# Shaping a minibinder against TusB

TusB is a subunit of a sulfurtransferase complex in Gammaproteobacteria. The site considered here combines a largely hydrophobic helical surface with neighbouring strands and loops.

Target sequence: MTTLHIVSCSPFSSDSLQRCLSLLAEGDSLLFIENGVYILNSSVQLPSTIACYLLEEDLLARGLQANALPTANYADFVRLVCEHDNSISWT

The starting minibinder, 67 residues long: SNETDFELGERLFEKAYEVLFLGGLKTKEEVEELFKSIYEVFFKKLKSPSDRERIYDLYITYLKKLQ

Co-folded model of the target and the binder:
């Protein structure tokens, strides 16, 4: 069973990301949306064995560039929901 | 986490419409196909008949918005 973890909270305003990271399993993926894209400005270490994506629209809205992480557009978002057995939203 | 599966589907329809279609990034036909994909995924995720009816009604509503 694989989970898409959708993280919309900033790492600076909530410990939800730390709780999310503690629940990751093999085959899970992370998708950062809305204020979650501020992960780029944090020191949080993401596990190298987990696919991680930043939503392009939310980067553009905030003037951010995803130099270190892959990006996803809305079609990719739908595909990721499809490819995983469940989704969990972290706010 | 406080977003339901139905609310996630609703967010995806809204963003696809507002950003991709109204924003001019995709054609009507491309957005129609994306709406169909959203509907099919969420029909499978939403188990209750009531939620399935609601997501179908939402899908039809968004198809009409492309007219």
């Amino acid at each position: 069973m694989t989970t898409l973890h959708i993280v919309s909270c900033s790492p600076f305003s909530s410990d939800s990301l730390q709780r999310c990271l503690s629940l990751l399993a093999e085959g899970d993926s992370l998708l950062f949306i809305e204020n979650g894209v501020y992960i780029l400005n944090s020191s949080v270490q993401l596990p190298s064995t987990i696919a991680c994506y930043l939503l392009e629209e939310d980067l553009l809205a905030r003037g951010l560039q995803a130099n270190a992480l892959p990006t996803a557009n809305y079609a990719d978002f739908v595909r990721l929901v499809c490819e995983h057995d469940n989704s969990i939203s972290w706010t | 986490s406080n977003e339901t599966d139905f609310e996630l589907g609703e967010r995806l329809f809204e963003k696809a419409y507002e950003v991709l279609f109204l924003g001019g990034l995709k054609t009507k036909e491309e957005v129609e196909e994306l709406f169909k994909s959203i509907y099919e995924v969420f029909f499978k995720k939403l188990k209750s008949p009531s939620d399935r009816e609601r997501i179908y009604d939402l899908y039809i509503t968004y198809l009409k918005k492309l007219q």

None of these binders has been made or tested, so structures and outcomes alike are computed. Each step applies substitutions, chosen by a script, to the best design so far. Substituted residues are always the binder's. The starting design has no reliable placement on TusB, so its contacts are unknown.

## The binder's helices and loops

Is Lys15Leu affinity-enhancing, affinity-reducing or affinity-neutral? It removes a positive charge from helix 1.

Result: Affinity-neutral, as predicted. The binder remains unplaced, and the substitution is dropped.

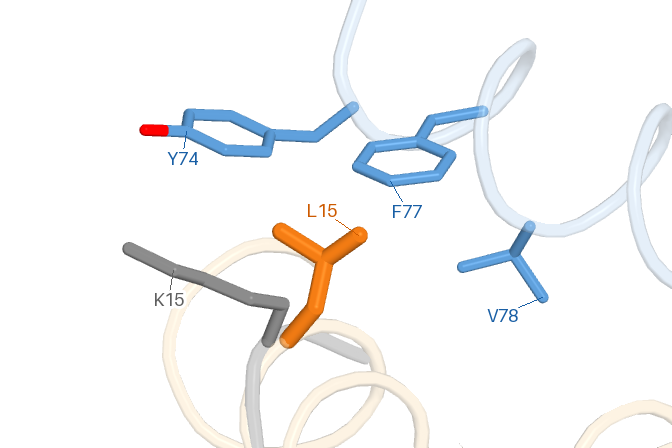
Lys15Leu near target Tyr74, Phe77 and Val78, with the old side chain gray, the new one orange and target residues blue. Throughout, dashed lines are the polar contacts of just the one model drawn; the text goes by what most predictions agree on, which may be fewer bonds.

Do Asn2His and Val19Gln impair binding? They alter the N-terminal loop and make a helix 1 position polar.

Result: No; predicted binding is about the same. No dependable pose emerges, and neither is kept.

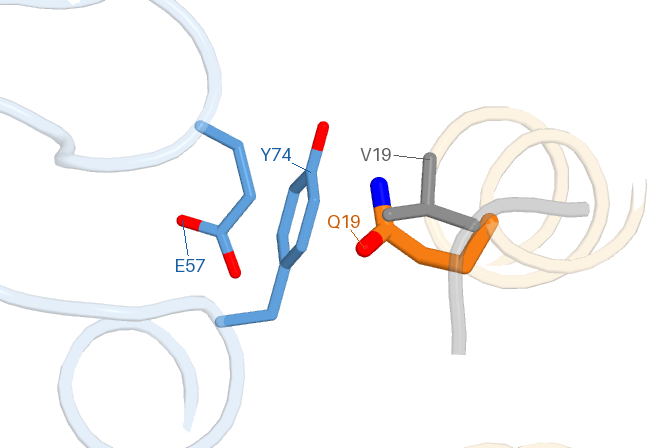
Val19Gln beside target Glu57 and Tyr74.

Is Leu12Val with Phe42His worth making? Both reduce hydrophobic bulk, in helices 1 and 2 respectively.

Result: Not for binding; no change is expected. Placement stays uncertain, and the starting design stands.

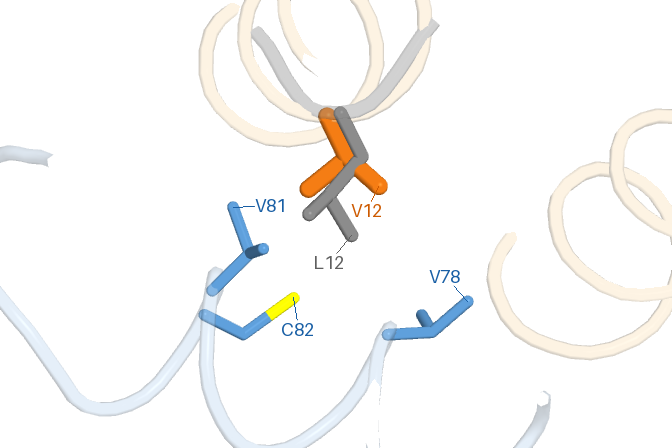
Leu12Val with target Val78, Val81 and Cys82.

Does Leu34Tyr, which adds an aromatic ring to helix 2, give a stronger binder, a weaker one or no change?

Result: No change is predicted. The ring has no identifiable partner, and leucine stays.

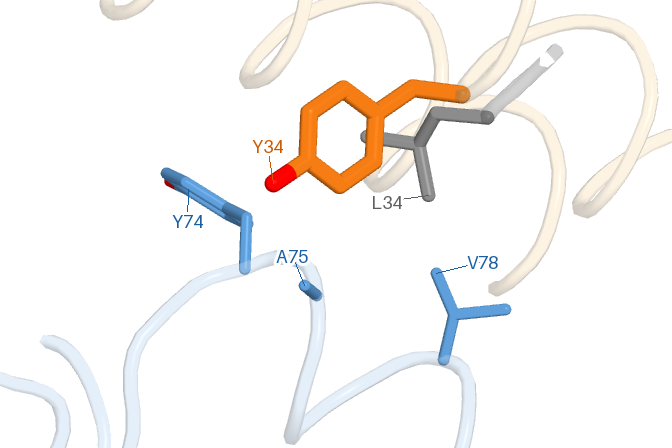
Leu34Tyr near target Tyr74, Ala75 and Val78.

How should we categorise Ser1Leu, which makes the first residue hydrophobic?

Result: Affinity-neutral in the prediction. The pose is still unresolved, and serine remains.

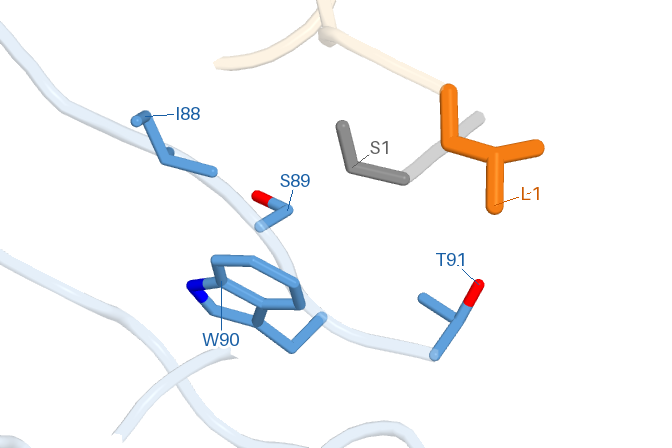
Ser1Leu alongside target Ile88, Ser89, Trp90 and Thr91.

Does Glu3Tyr impair binding? It trades an acid in the N-terminal loop for an aromatic ring.

Result: No; computed binding is essentially unchanged. The binder still lacks a clear position, and glutamate stays.

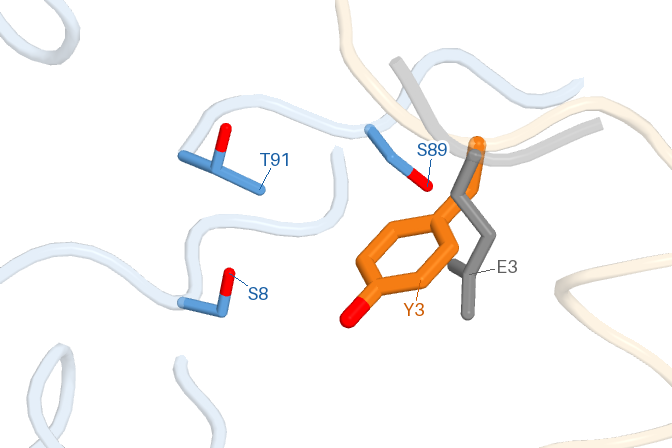
Glu3Tyr with target Ser8, Ser89 and Thr91.

Are Leu25Arg and Pro49Glu worth making? They add charges to a loop and to helix 3, at positions with no known contacts.

Result: Probably, yes. A gain in binding is predicted, and both are carried forward. The binder now has a defined pose, yet its Arg25 only grazes target Leu60 and its Glu49 has no consistent partner. Those contacts do not explain the gain. Replacing proline might steady helix 3, but neither substitution can be credited alone.

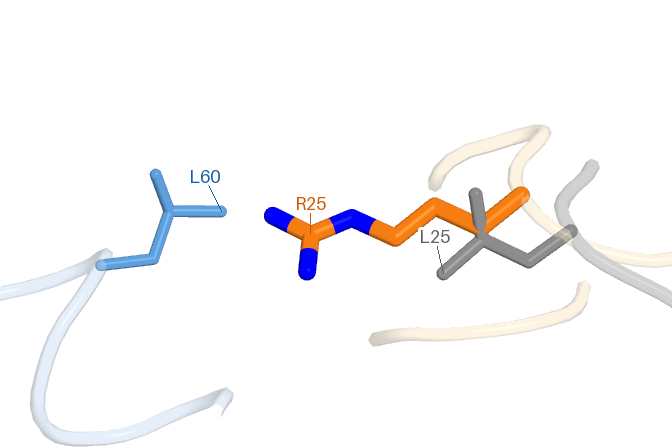
Leu25Arg next to target Leu60.

## The hydrophobic face and its edges

Stronger, weaker or unchanged: where does Leu8Thr fall? In the best design so far, this helix 1 leucine nestles against target Ile6 and Phe77.

Result: A weaker binder is predicted, and the pose becomes uncertain. Threonine is probably too short and polar to cover that greasy patch. Leucine stays.

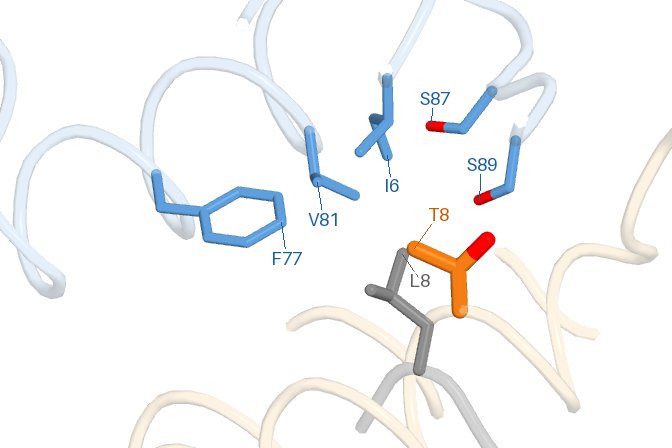
Leu8Thr among target Ile6, Phe77 and Val81.

Is Phe42Arg with Lys45Met affinity-enhancing, affinity-reducing or affinity-neutral? Both original helix 2 residues rest on target Val81, and the lysine also hydrogen-bonds to the backbone of target Val81, His84 and Asp85.

Result: Strongly affinity-reducing in the prediction, with no trustworthy pose. Arginine brings charge to a hydrophobic contact, while methionine cannot donate lysine's hydrogen bonds. Either could be responsible, and both are discarded.

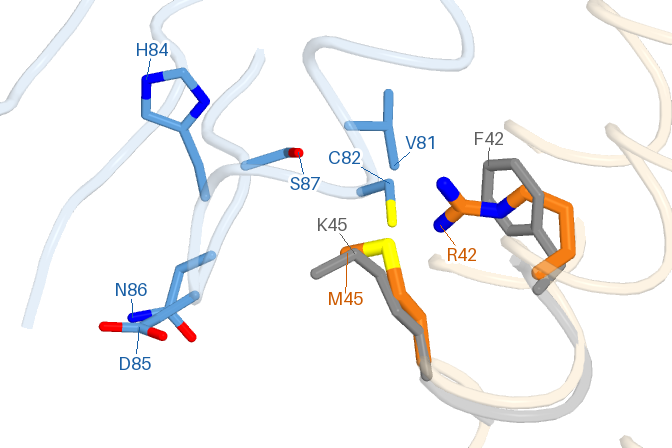
Phe42Arg and Lys45Met near target Val81, His84 and Asp85.

Does Glu3Ala impair binding? The glutamate lies against target Ser89 and hydrogen-bonds to it.

Result: Yes, predicted binding is impaired and the placement becomes unreliable, so glutamate stays. Its hydrogen bond may help tether the N-terminus. Glu3Tyr presumably made no difference earlier because there was no settled interface to disturb.

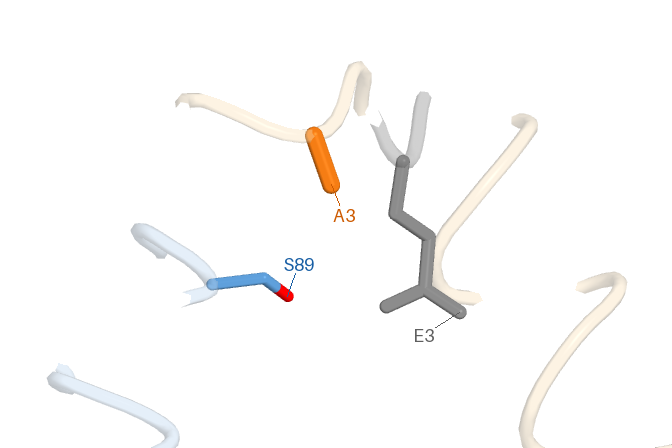
Glu3Ala beside target Ser89.

Is Arg25Lys with Leu34Phe worth making? The arginine brushes target Leu60, and the leucine has only light contact with target Tyr74, Ala75 and Val78.

Result: Probably not; binding is predicted to fall, and no clear pose survives. The ring may crowd the target helix, or lysine may be a poor stand-in for arginine. The slight original contacts cannot settle which, and neither substitution is kept.

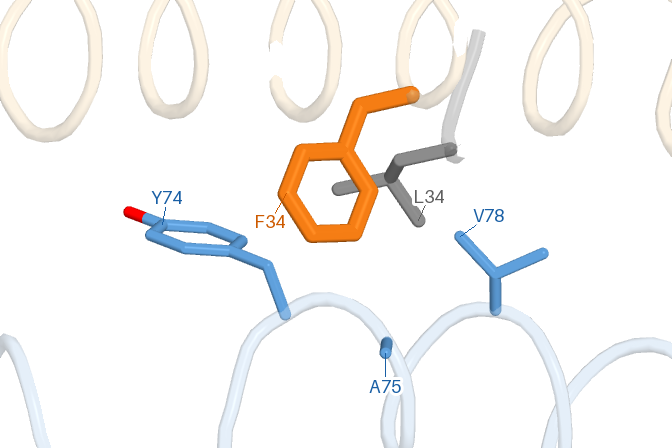
Leu34Phe with target Tyr74, Ala75 and Val78.

Does Leu8Arg give a stronger binder, a weaker one or no change? This is again the leucine covering target Ile6 and Phe77.

Result: A weaker binder, as modelled, with uncertain placement, so leucine stays. Both a small polar residue and a long charged one fare worse here, suggesting that the patch needs a hydrophobic partner.

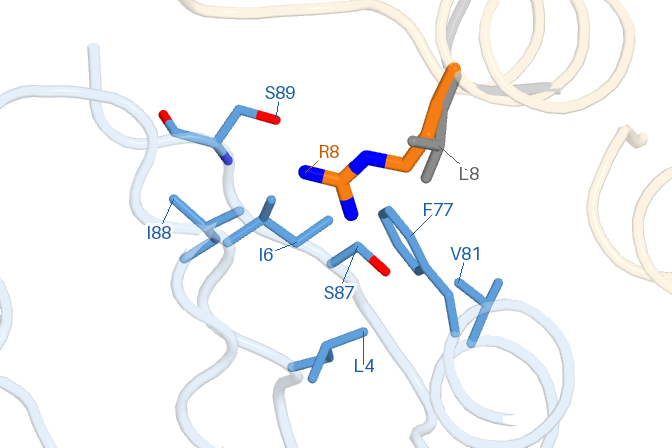
Leu8Arg near target Leu4, Ile6, Phe77 and Val81.

Which affinity category fits Leu20Met with Lys45Val? The leucine leans on target Tyr74, while the lysine bonds to the target backbone at Val81, His84 and Asp85.

Result: Affinity-reducing, by computation. The pose is unresolved and the pair is dropped. Valine, like methionine before it, lacks an amino group to offer backbone carbonyls. That suggests binder Lys45 matters, although it is never changed alone.

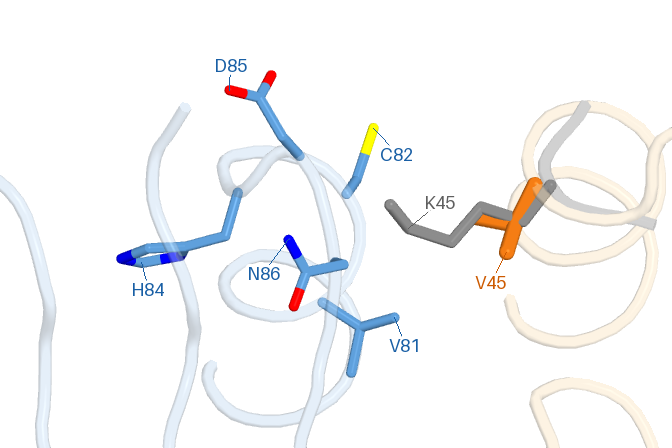
Lys45Val alongside target Val81, His84 and Asp85.

## Helix 1, target Tyr74 and the nearby acids

Does Leu20Gln impair binding? This time the leucine touching target Tyr74 is replaced on its own.

Result: Yes, binding is expected to suffer, and the binder loses its defined position. A polar amide probably suits the aromatic ring less well than leucine, which is retained.

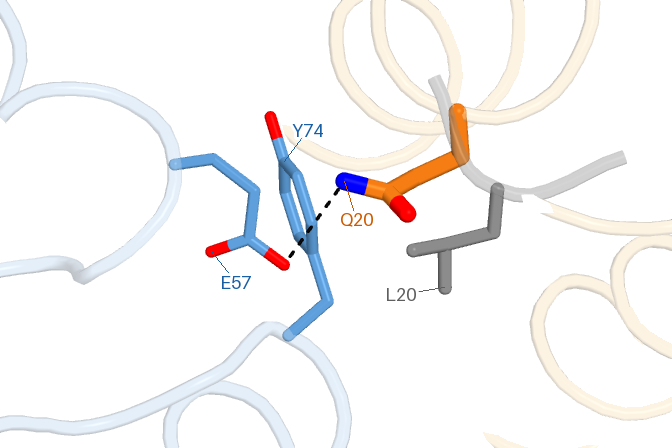
Leu20Gln beside target Glu57 and Tyr74.

Is Ala16Ser worth making? It adds a hydroxyl to a helix 1 residue that has no persistent contact with the target.

Result: Probably, yes. A large gain in binding is predicted, and serine joins the best design so far. It has no stable target partner at this step either, so direct contacts leave the gain unexplained. A subtle shift in how helix 1 sits is one possibility.

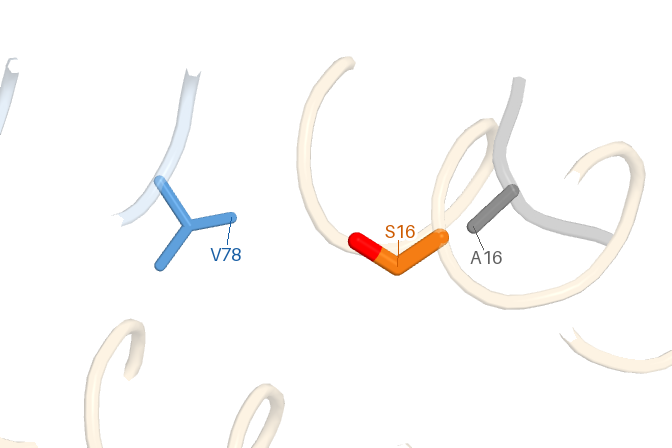
Ala16Ser with target Val78.

Stronger, weaker or unchanged: where does Lys15Arg belong? The lysine currently lies against target Tyr74.

Result: A stronger binder is predicted, and arginine is carried forward. It keeps the contact with target Tyr74, adds a hydrogen bond to it and forms a salt bridge with target Asp58. Its broad guanidinium group probably engages both partners more readily than lysine's amine. Leucine could form neither bond, although the neutral Lys15Leu step came before there was a defined pose.

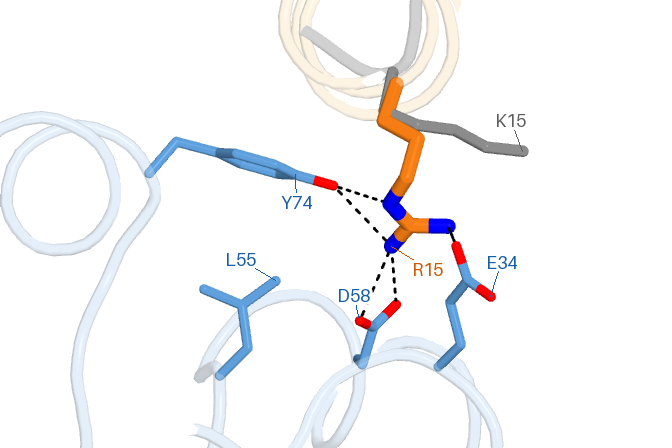
Lys15Arg among target Glu34, Leu55, Asp58 and Tyr74.

Is Arg15Tyr affinity-enhancing, affinity-reducing or affinity-neutral? It puts an aromatic ring in place of the arginine linking target Asp58 and Tyr74.

Result: Sharply affinity-reducing in the prediction, leaving no dependable pose. Tyrosine can pack and hydrogen-bond but cannot form the salt bridge, so positive charge and flexible reach appear important. Arginine stays.

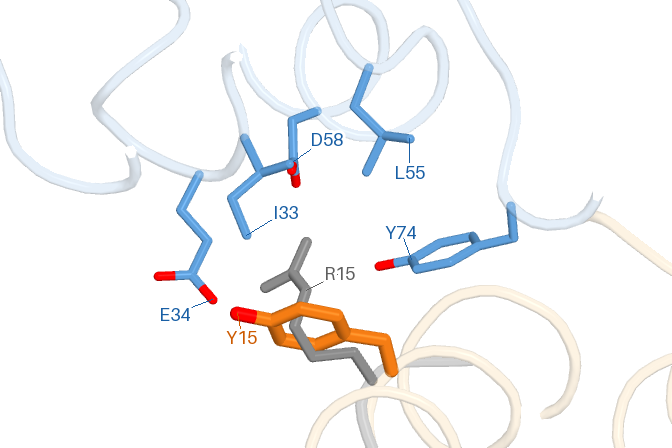
Arg15Tyr near target Glu34, Asp58 and Tyr74.

Do Arg11Leu and Ser37Val impair binding? The helix 1 arginine forms a salt bridge with target Glu34 and a hydrogen bond to target Ser89. The helix 2 serine just skims target Val78.

Result: Yes, predicted binding is greatly impaired, and neither is kept. Binder Leu11 only brushes target Ile33 and Glu34, while binder Val37 touches target Val78 as lightly as serine did. Further away, binder Glu3 loses its hydrogen bond and packing with target Ser89, and binder Leu20 comes off target Tyr74. Losing the arginine's polar bonds plausibly loosens the wider interface, though this paired step cannot isolate the cause.

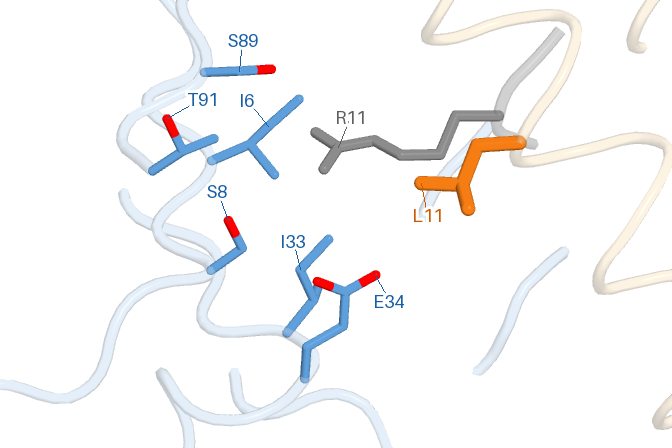
Arg11Leu with target Ile33, Glu34 and Ser89.

## The whole interface

The best design overall carries Ala16Ser, Lys15Arg, Leu25Arg and Pro49Glu. It is predicted to bind far better than the starting design, and its interface is modelled with confidence.

Final sequence: SNETDFELGERLFERSYEVLFLGGRKTKEEVEELFKSIYEVFFKKLKSESDRERIYDLYITYLKKLQ

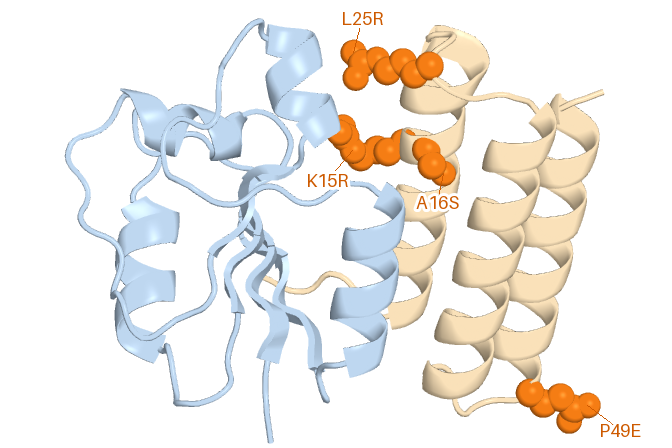
The final complex, with TusB pale blue, the binder pale orange and side chains that differ from the start shown as orange spheres.

What does TusB want from a binder? The predictions favor a hydrophobic core spread across two helices. On helix 1, binder Leu8 covers target Ile6 and Phe77, while binder Leu12, Val19 and Leu20 gather around target Tyr74. On helix 2, binder Leu34, Ile38, Val41 and Phe42 follow the target helix from Tyr74 to Cys82. The evidence for nonpolar side chains is clearest at binder positions 8 and 20, each of which was changed alone.

Around that core, the predictions favor long, positively charged side chains with specific partners. Binder Arg15 meets target Asp58 and Tyr74, binder Arg11 meets target Glu34 and Ser89, and binder Lys45 reaches the target backbone at Val81 and His84. The binder's N-terminus also holds target Ser89, through the backbone of binder Ser1 and through binder Glu3.

Serine is favored over alanine at binder position 16, and in the final model it rests against target Tyr74. Binder Arg25 and Glu49 are favored as a pair, although neither is part of the final interface.

The predictions argue against putting polar or charged groups on the hydrophobic face, and against trading the charged hydrogen-bonding residues around it for nonpolar or aromatic ones. They also suggest caution with neutral results: a position that seems indifferent before the binder has a defined pose can matter a good deal once it has one.